# Minibinder variants against a Brevibacillus putative sterol carrier protein

The starting design is a 79-residue, three-helix minibinder that sits against a largely helical patch of a putative sterol carrier protein from Brevibacillus.

Target sequence: MLQELETLADRINQDPSTIEGWLAVYQFDVSGERGGTYQVRFCDNQVQVMEGNSNQAQCTLQLSDTNFAKLLRKQLNPTAAVMLGKIKIKGDITLALQLQRLLA

Starting binder sequence: NNLTQAERDILLTEAVLDAGVEAIYNFVFYDGLPDAEVEKILDTAKAALDDIGRNYPQFAEVTARYKGKIEGIQAKFRQ

In silico complex, binder last:
Amino acid sequence: MLQELETLADRINQDPSTIEGWLAVYQFDVSGERGGTYQVRFCDNQVQVMEGNSNQAQCTLQLSDTNFAKLLRKQLNPTAAVMLGKIKIKGDITLALQLQRLLA
Amino acid sequence: NNLTQAERDILLTEAVLDAGVEAIYNFVFYDGLPDAEVEKILDTAKAALDDIGRNYPQFAEVTARYKGKIEGIQAKFRQ
């Protein structure tokens, strides 16, 4: 899962206009055999992907490894996933709305 | 600049919820699911919107409106 996140981050960092002014740390708690804890930090018009939970996250998304893979590949509508209980949001939901613009 | 941040958040939430409800509609009517699974999907969606409105009061009104849309889908399914 980490490499797919890093690939997305590299793409954004090549043209960061879509994340201009973003300042947030998101955490992904991914369950399952391919899962893990990942953090994505938006600061200074850049995206940094980290493994673990060493930073304080303002928004945490909890989901399965299968659903996380679908989300990153744009094969799962994020809002439908929340409504179906496939994604659980903790913390600042307005940050989840902001993140949806990258994943939908 | 005529919109406050709260107004922008509501408009974005409406657009996001419209897309989610459309996806739910397609699961209900076009995926060939058993009736019991359709009912579970619709009940789960209503519960999720209730939970969002309870935990995020600034979205309570918009999530209640979209719960009403899910109830309409459920009523149509049961016809």

Every structure and binding outcome here comes from computation, and none from experiment.

On one side of the site, the target's Met83 meets binder Ile24, Ala48 and Leu49 and shares a backbone hydrogen bond with Ala45. Next to it, the target's Leu84 lies against binder Phe27, Ile41 and Thr44. On the other side, binder Leu12 and Val16 in helix 1 and Tyr56 and Phe59 in a loop together cover the target's Thr79, Ile93, Thr94, Leu97 and Gln100.

Each step mutates the parent sequence, meaning the best design so far, and is compared with it. All mutations are in the binder.

## Step 1: L12V and A45L

With L12V and A45L, predicted affinity falls. In the parent sequence, Leu12 rests on the target's Leu97, and Ala45 in helix 2 lies within hydrogen-bonding distance of the target's Met83 backbone. The variant cannot be placed reliably, so its contacts are unknown. Valine may reach too little, or leucine may crowd the two backbones. Neither mutation is kept.

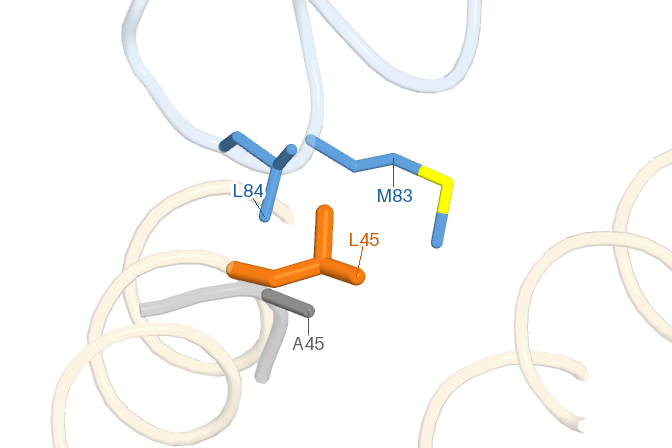
A45L, with the variant laid onto the parent's pose, showing the old side chain in gray, the new one in orange and target Met83 and Leu84 in blue. In every panel, a dashed line is a polar contact in that particular model; the text goes by what most predictions agree on, which may be fewer bonds.

## Step 2: F27R and G68E

F27R with G68E weakens the modelled interaction, and both are dropped. Phe27 covers the target's Leu84, while Gly68 in helix 3 has no consistent partner on the target. No dependable binding mode emerges. A charged arginine plausibly suits leucine less than a nonpolar ring does, though the glutamate could also contribute.

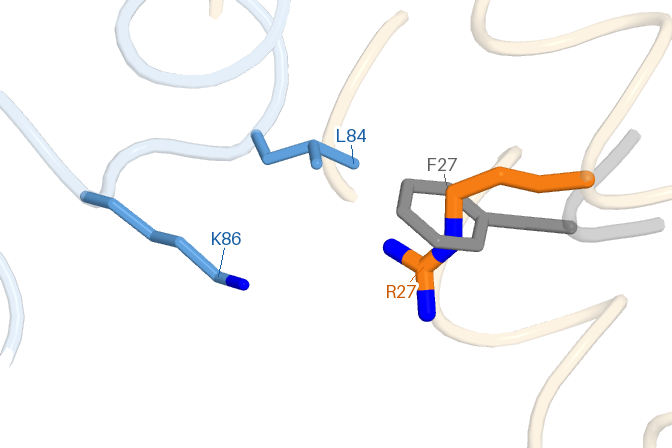
F27R beside target Leu84 and Lys86.

## Step 3: D9L and L17F

D9L and L17F leave predicted binding essentially unchanged. In helix 1, Asp9 only grazes the target's Thr94 and Leu97, as Leu17 does its Thr79 and Met83. The new Leu9 settles against Thr94 and Phe17 against Met83. This closer packing brings no evident gain, and the parent sequence stays.

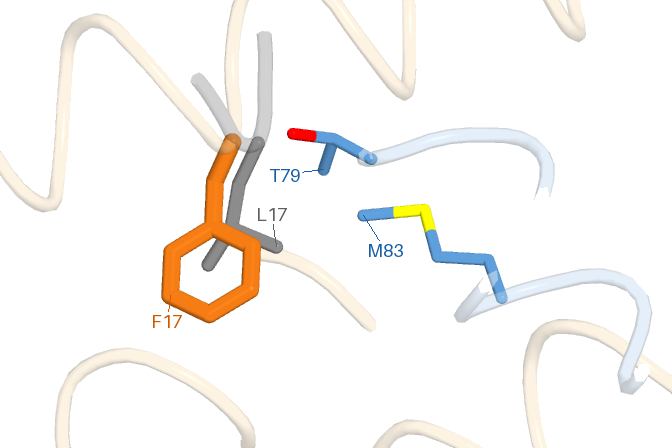
L17F with target Thr79 and Met83.

## Step 4: A45L and F59V

Pairing A45L with F59V is expected to reduce affinity, so neither is retained. Ala45 makes the backbone bond to target Met83, and the Phe59 ring spans target Ile93, Thr94 and Leu97. The variant's position is uncertain. Extra bulk at 45 and lost nonpolar coverage at 59 are both possible causes.

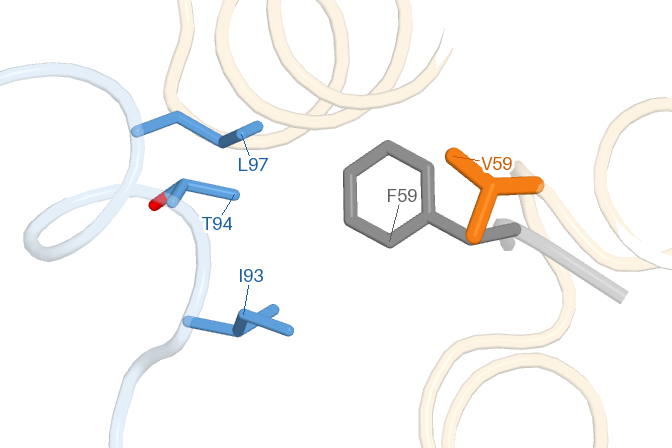
F59V, with the variant overlaid on the parent's pose, near target Ile93, Thr94 and Leu97.

## Step 5: L12Y and V16Q

The variant carrying L12Y and V16Q comes out behind in the prediction and is set aside. Leu12 and Val16 both touch the target's Leu97, with Val16 also reaching Thr79 and Gln100. Both replacements are larger and more polar, which may fit this surface poorly, but there is no trustworthy model of their contacts.

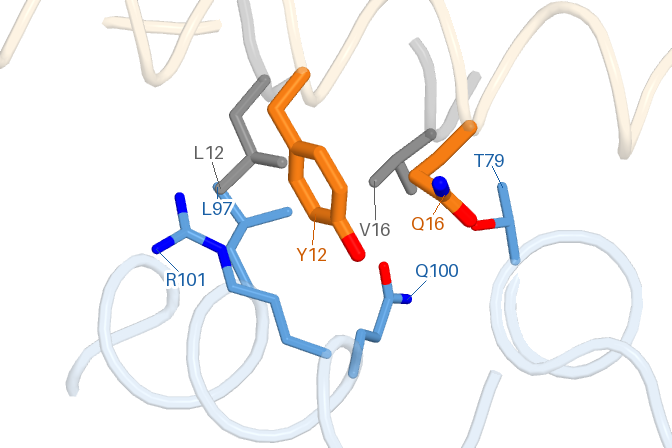
V16Q and L12Y among target Thr79, Leu97, Gln100 and Arg101.

## Step 6: A45I

A45I alone reduces predicted binding. Alanine allows a backbone hydrogen bond to the target's Met83, whereas the isoleucine variant finds no well-defined placement. Together with the two A45L variants, this suggests that helix 2 passes too close to the target here for a bulky side chain. Ala45 stays.

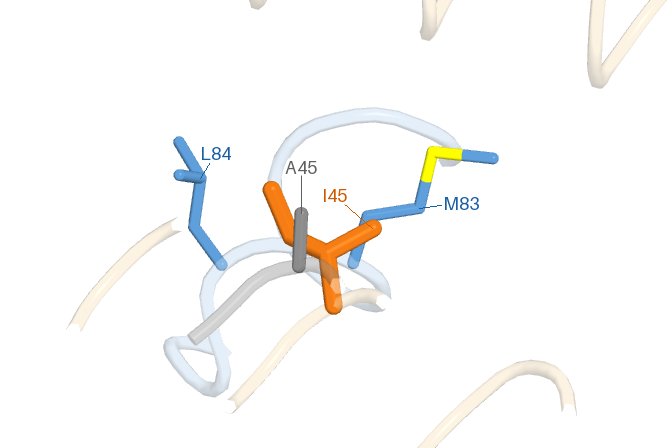
A45I next to target Met83 and Leu84.

## Step 7: V16A and Y56W

With V16A and Y56W, predicted affinity rises sharply. Val16 lies against target Thr79, Leu97 and Gln100. Ala16 keeps the Thr79 contact and adds a hydrogen bond to that residue from its own backbone. Trp56, like the tyrosine, leans on target Ile93 and bonds to the Gly91 backbone.

The new bond suggests that a smaller side chain lets helix 1 approach more closely, although this step cannot divide the credit between the mutations. Both enter the parent sequence.

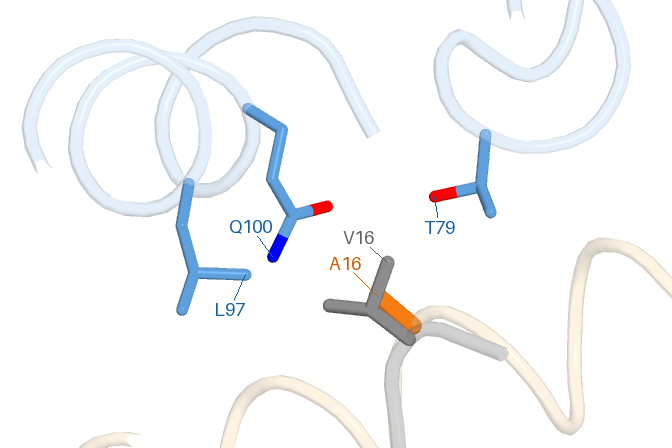
V16A facing target Thr79, Leu97 and Gln100.

## Step 8: D9Y and F59N

D9Y and F59N make the modelled interaction much weaker, and neither is kept. Asp9 has only glancing contact with target Thr94 and Leu97, while Phe59 now lies on Ile93 and Thr94. The variant has no reliable bound structure. A small polar amide probably replaces the ring's packing poorly, but tyrosine at 9 may share the blame.

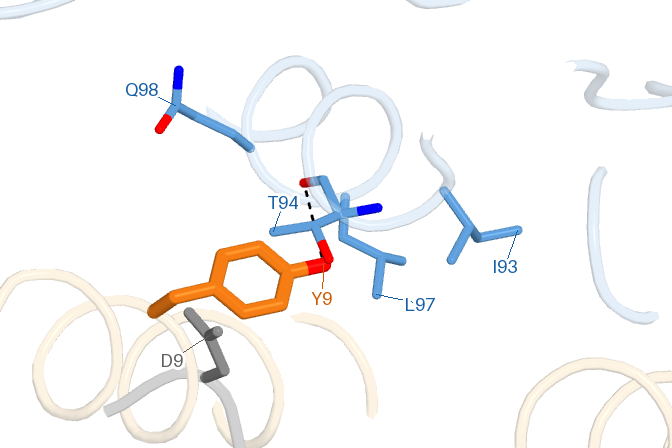
D9Y near target Ile93, Thr94, Leu97 and Gln98.

## Step 9: A16L and I70N

A16L with I70N comes out far behind in the prediction and is discarded. Ala16 holds the backbone bond to target Thr79, and Ile70 reaches from helix 3 to target Met83. The new contacts cannot be assigned with confidence. Leucine may push helix 1 away, and asparagine may bring unwelcome polarity beside the methionine.

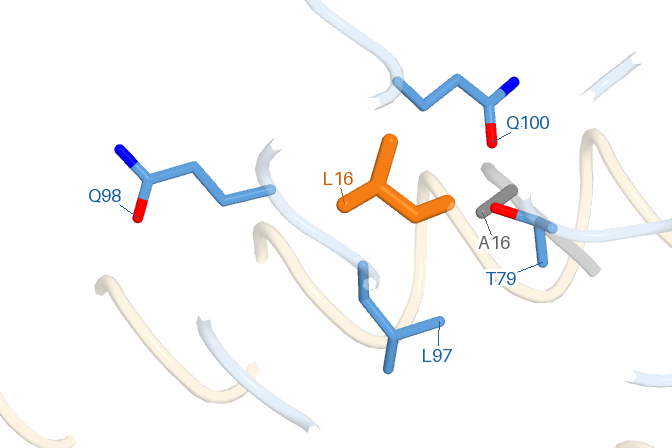
A16L with target Thr79, Leu97, Gln98 and Gln100.

## Step 10: A48S

The single mutation A48S improves predicted binding. Ala48 in helix 2 simply rests against the target's Met83. Serine preserves that contact and adds a hydrogen bond to the Met83 backbone. The likely benefit is a hydroxyl that finds a polar partner while adding little bulk. Ser48 is carried forward.

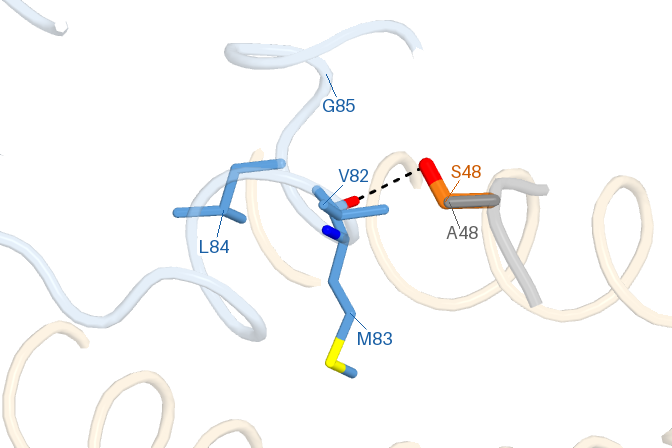
A48S alongside target Val82, Met83, Leu84 and Gly85.

## Step 11: T13M and A19G

T13M and A19G together are expected to enhance affinity. Thr13 scarcely reaches the target's Leu97, whereas the longer, nonpolar Met13 lies against it. Position 19, also in helix 1, only brushes target Asn77 as either alanine or glycine. The contacts point toward methionine, though its effect is not isolated. Both mutations join the parent sequence.

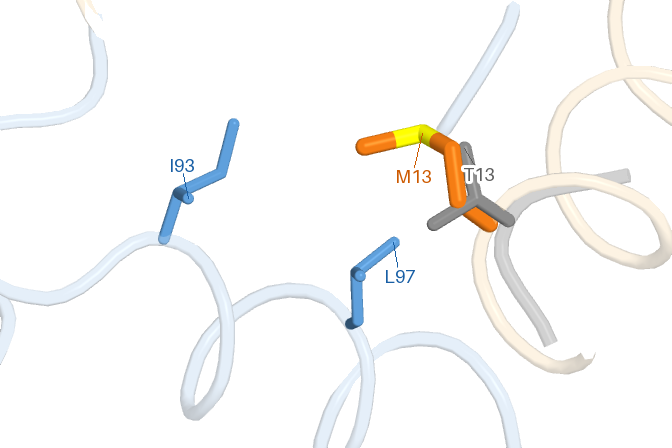
T13M with target Ile93 and Leu97.

## Step 12: I41A and W56Y

After I41A and W56Y, predicted affinity is about level, so the parent sequence stands. Ala41 gives up most of isoleucine's contact with target Leu84. Tyr56 keeps the packing on target Ile93 and makes the Gly91 backbone bond, which Trp56 lacks in the current parent. Either both mutations matter little or their effects offset each other.

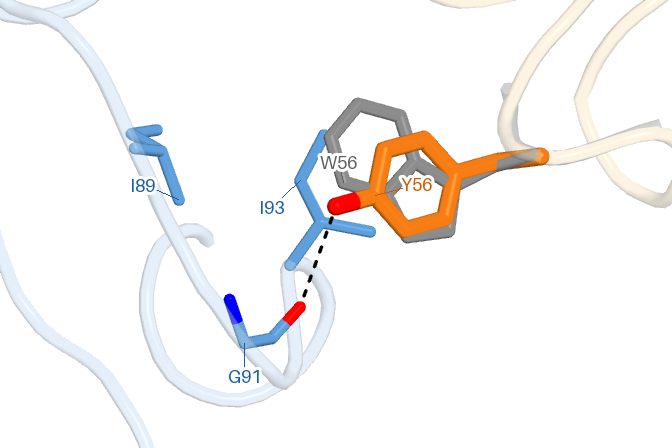
W56Y beside target Ile89, Gly91 and Ile93.

## Step 13: L12D and G20T

With L12D and G20T, predicted affinity falls steeply. Leu12 lies against target Leu97 and Arg101, but Asp12 retains only a faint touch on Arg101 despite its opposite charge. Where Gly20 skims the surface, Thr20 presses on target Thr79, Ala80 and Met83 and bonds to the Ala80 backbone.

Elsewhere, binder Ala16 loses its bond to Thr79, and binder Ala23 and Ile24 lose their packing on target Asn77 and Met83, respectively. Threonine may act as a wedge, making local contacts at its neighbours' expense, while aspartate removes nonpolar coverage. Both are dropped.

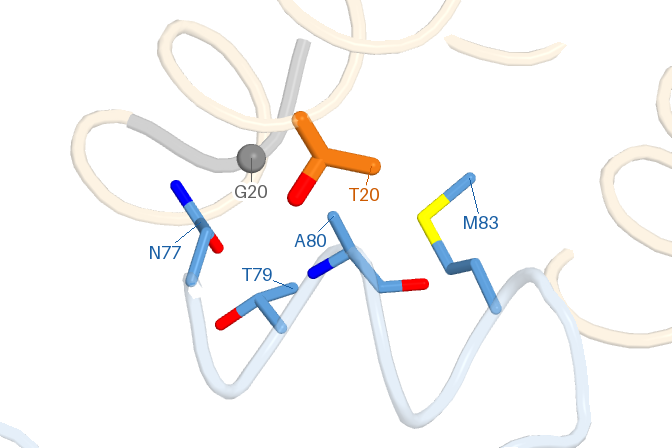
G20T facing target Asn77, Thr79, Ala80 and Met83.

## Step 14: F27M

F27M makes no appreciable difference to predicted binding. Methionine takes over the ring's contact with target Leu84, although binder Ile24 loses its own contact there. Position 27 seems to accept a sizeable nonpolar side chain whether or not it is aromatic. The parent sequence keeps Phe27.

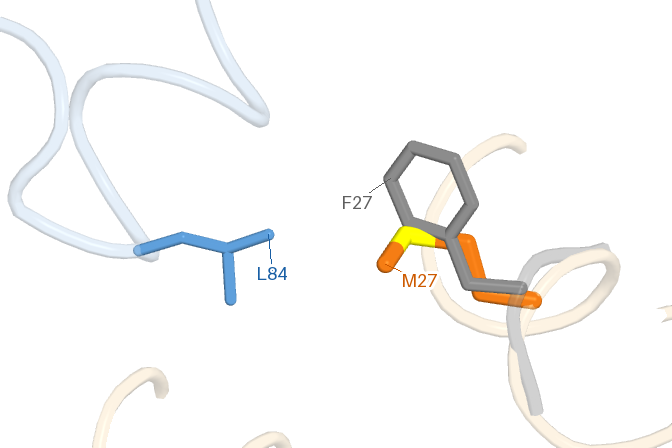
F27M next to target Leu84.

## Step 15: A16H and G20V

A16H combined with G20V greatly reduces predicted binding, and neither is adopted. Ala16 bonds to target Thr79 and touches Gln100, while Gly20 passes lightly over Asn77, Thr79, Ala80 and Met83. No convincing complex is obtained. As with earlier enlargements at these positions, a likely reading is that this face of helix 1 has little spare room.

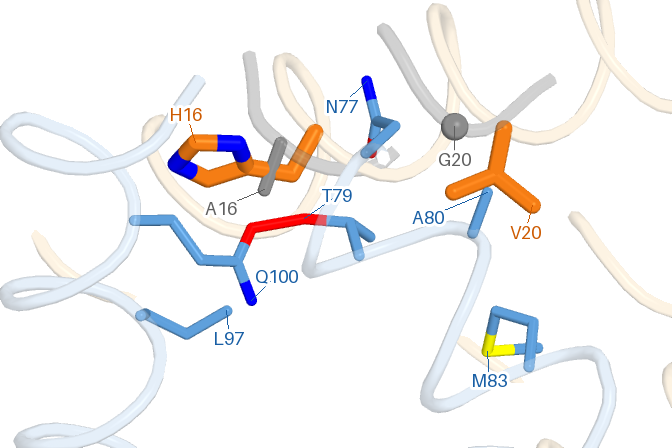
A16H and G20V with target Asn77, Thr79, Ala80, Met83, Leu97 and Gln100.

## Step 16: L12W and F59I

With L12W and F59I, the modelled interaction gets weaker. Trp12 keeps leucine's contact with target Arg101 but loses Leu97, and Ile59 keeps target Ile93 but loses Thr94. Binder Trp56 gains contact with target Ile89 and a bond to the Gly91 backbone. However, binder Ala16, Ile41 and Ala45 stop packing against Thr79, Leu84 and Met83, respectively. Such scattered changes suggest that the whole binder shifts, and neither mutation is kept.

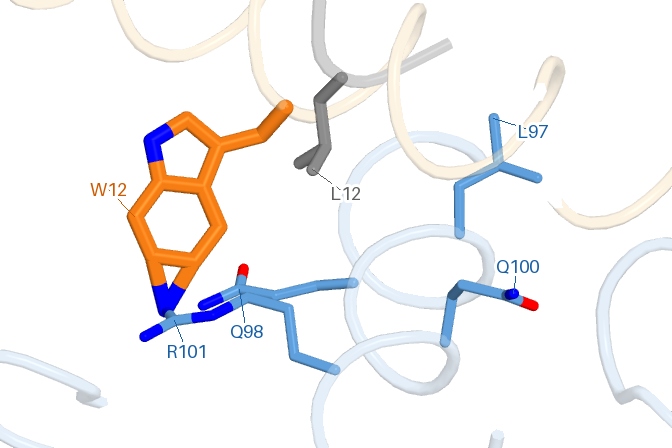
L12W near target Leu97, Gln98, Gln100 and Arg101.

## Step 17: S48T

S48T comes out roughly even in the prediction. Threonine keeps serine's packing and hydrogen bond with target Met83 and also reaches Val82. This supports the idea that the shared hydroxyl is what counts, with the extra methyl adding little. Ser48 remains.

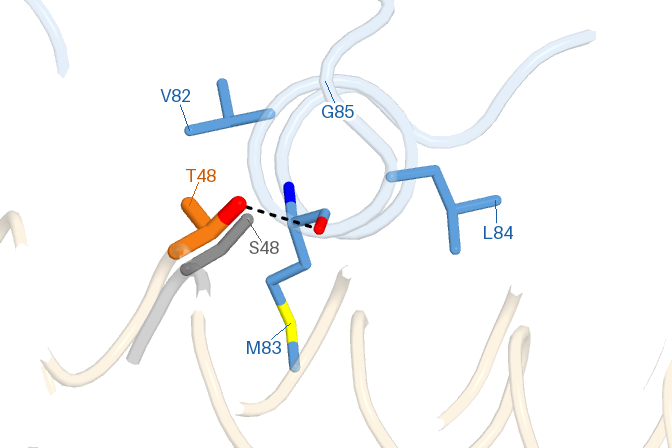
S48T alongside target Val82, Met83, Leu84 and Gly85.

## Step 18: I70V

With I70V, predicted binding is effectively unchanged. Ile70 meets the target's Met83, while the shorter valine hardly reaches it. That contact appears dispensable, at least when the position stays nonpolar. The parent sequence retains Ile70.

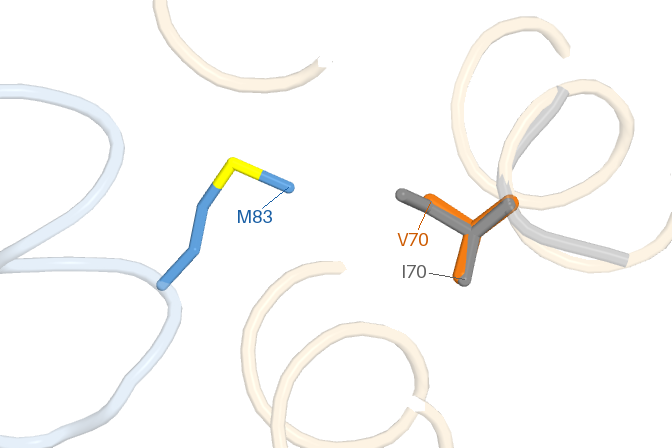
I70V beside target Met83.

## The design with T13M, V16A, A19G, A48S and Y56W

The best design overall is the parent sequence formed in step 11. It comes out far ahead of the start in the prediction, and its interface is modelled with confidence.

Final binder sequence: NNLTQAERDILLMEAALDGGVEAIYNFVFYDGLPDAEVEKILDTAKASLDDIGRNWPQFAEVTARYKGKIEGIQAKFRQ

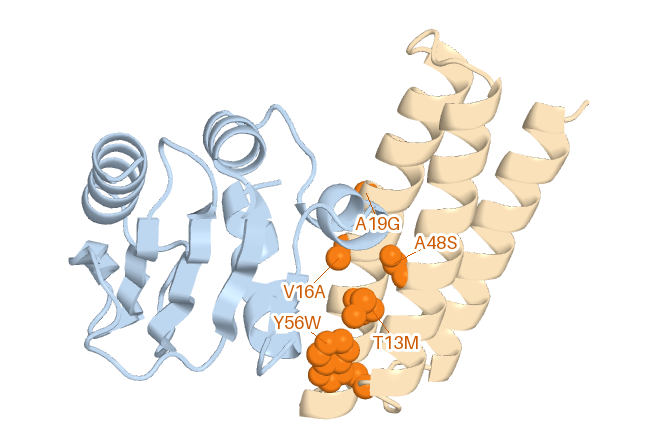
The whole final complex, with the target in pale blue, the binder in pale orange and the side chains that differ from the start as orange spheres.

## What this target wants from a binder

The predictions favor nonpolar coverage of two target patches. Binder Ile24, Phe27, Ile41, Thr44, Ala45, Ser48, Leu49 and Ile70 surround the target's Met83 and Leu84. Binder Leu12, Met13, Trp56 and Phe59 cover its Ile93, Thr94 and Leu97. Every variant that replaces Leu12 or Phe59 has lower predicted affinity, though each also carries a second mutation.

Where the binder's helices pass closest to the target, the predictions favor small residues: alanine at 16 and 45, and glycine at 20. At 48 they favor serine or threonine, whose hydroxyl can bond to the target's Met83 backbone. The evidence at 45 and 48 includes single mutations, while that at 16 and 20 rests on pairs. There is latitude for methionine at 27, valine at 70, and alanine at 41 together with tyrosine at 56.

The changes to avoid, on these predictions, are added bulk at 16, 20 and 45 and, more tentatively, charged or polar replacements at 12, 27, 59 and 70. An extra contact does not by itself raise predicted affinity, so each should be weighed against the packing and hydrogen bonds it may displace.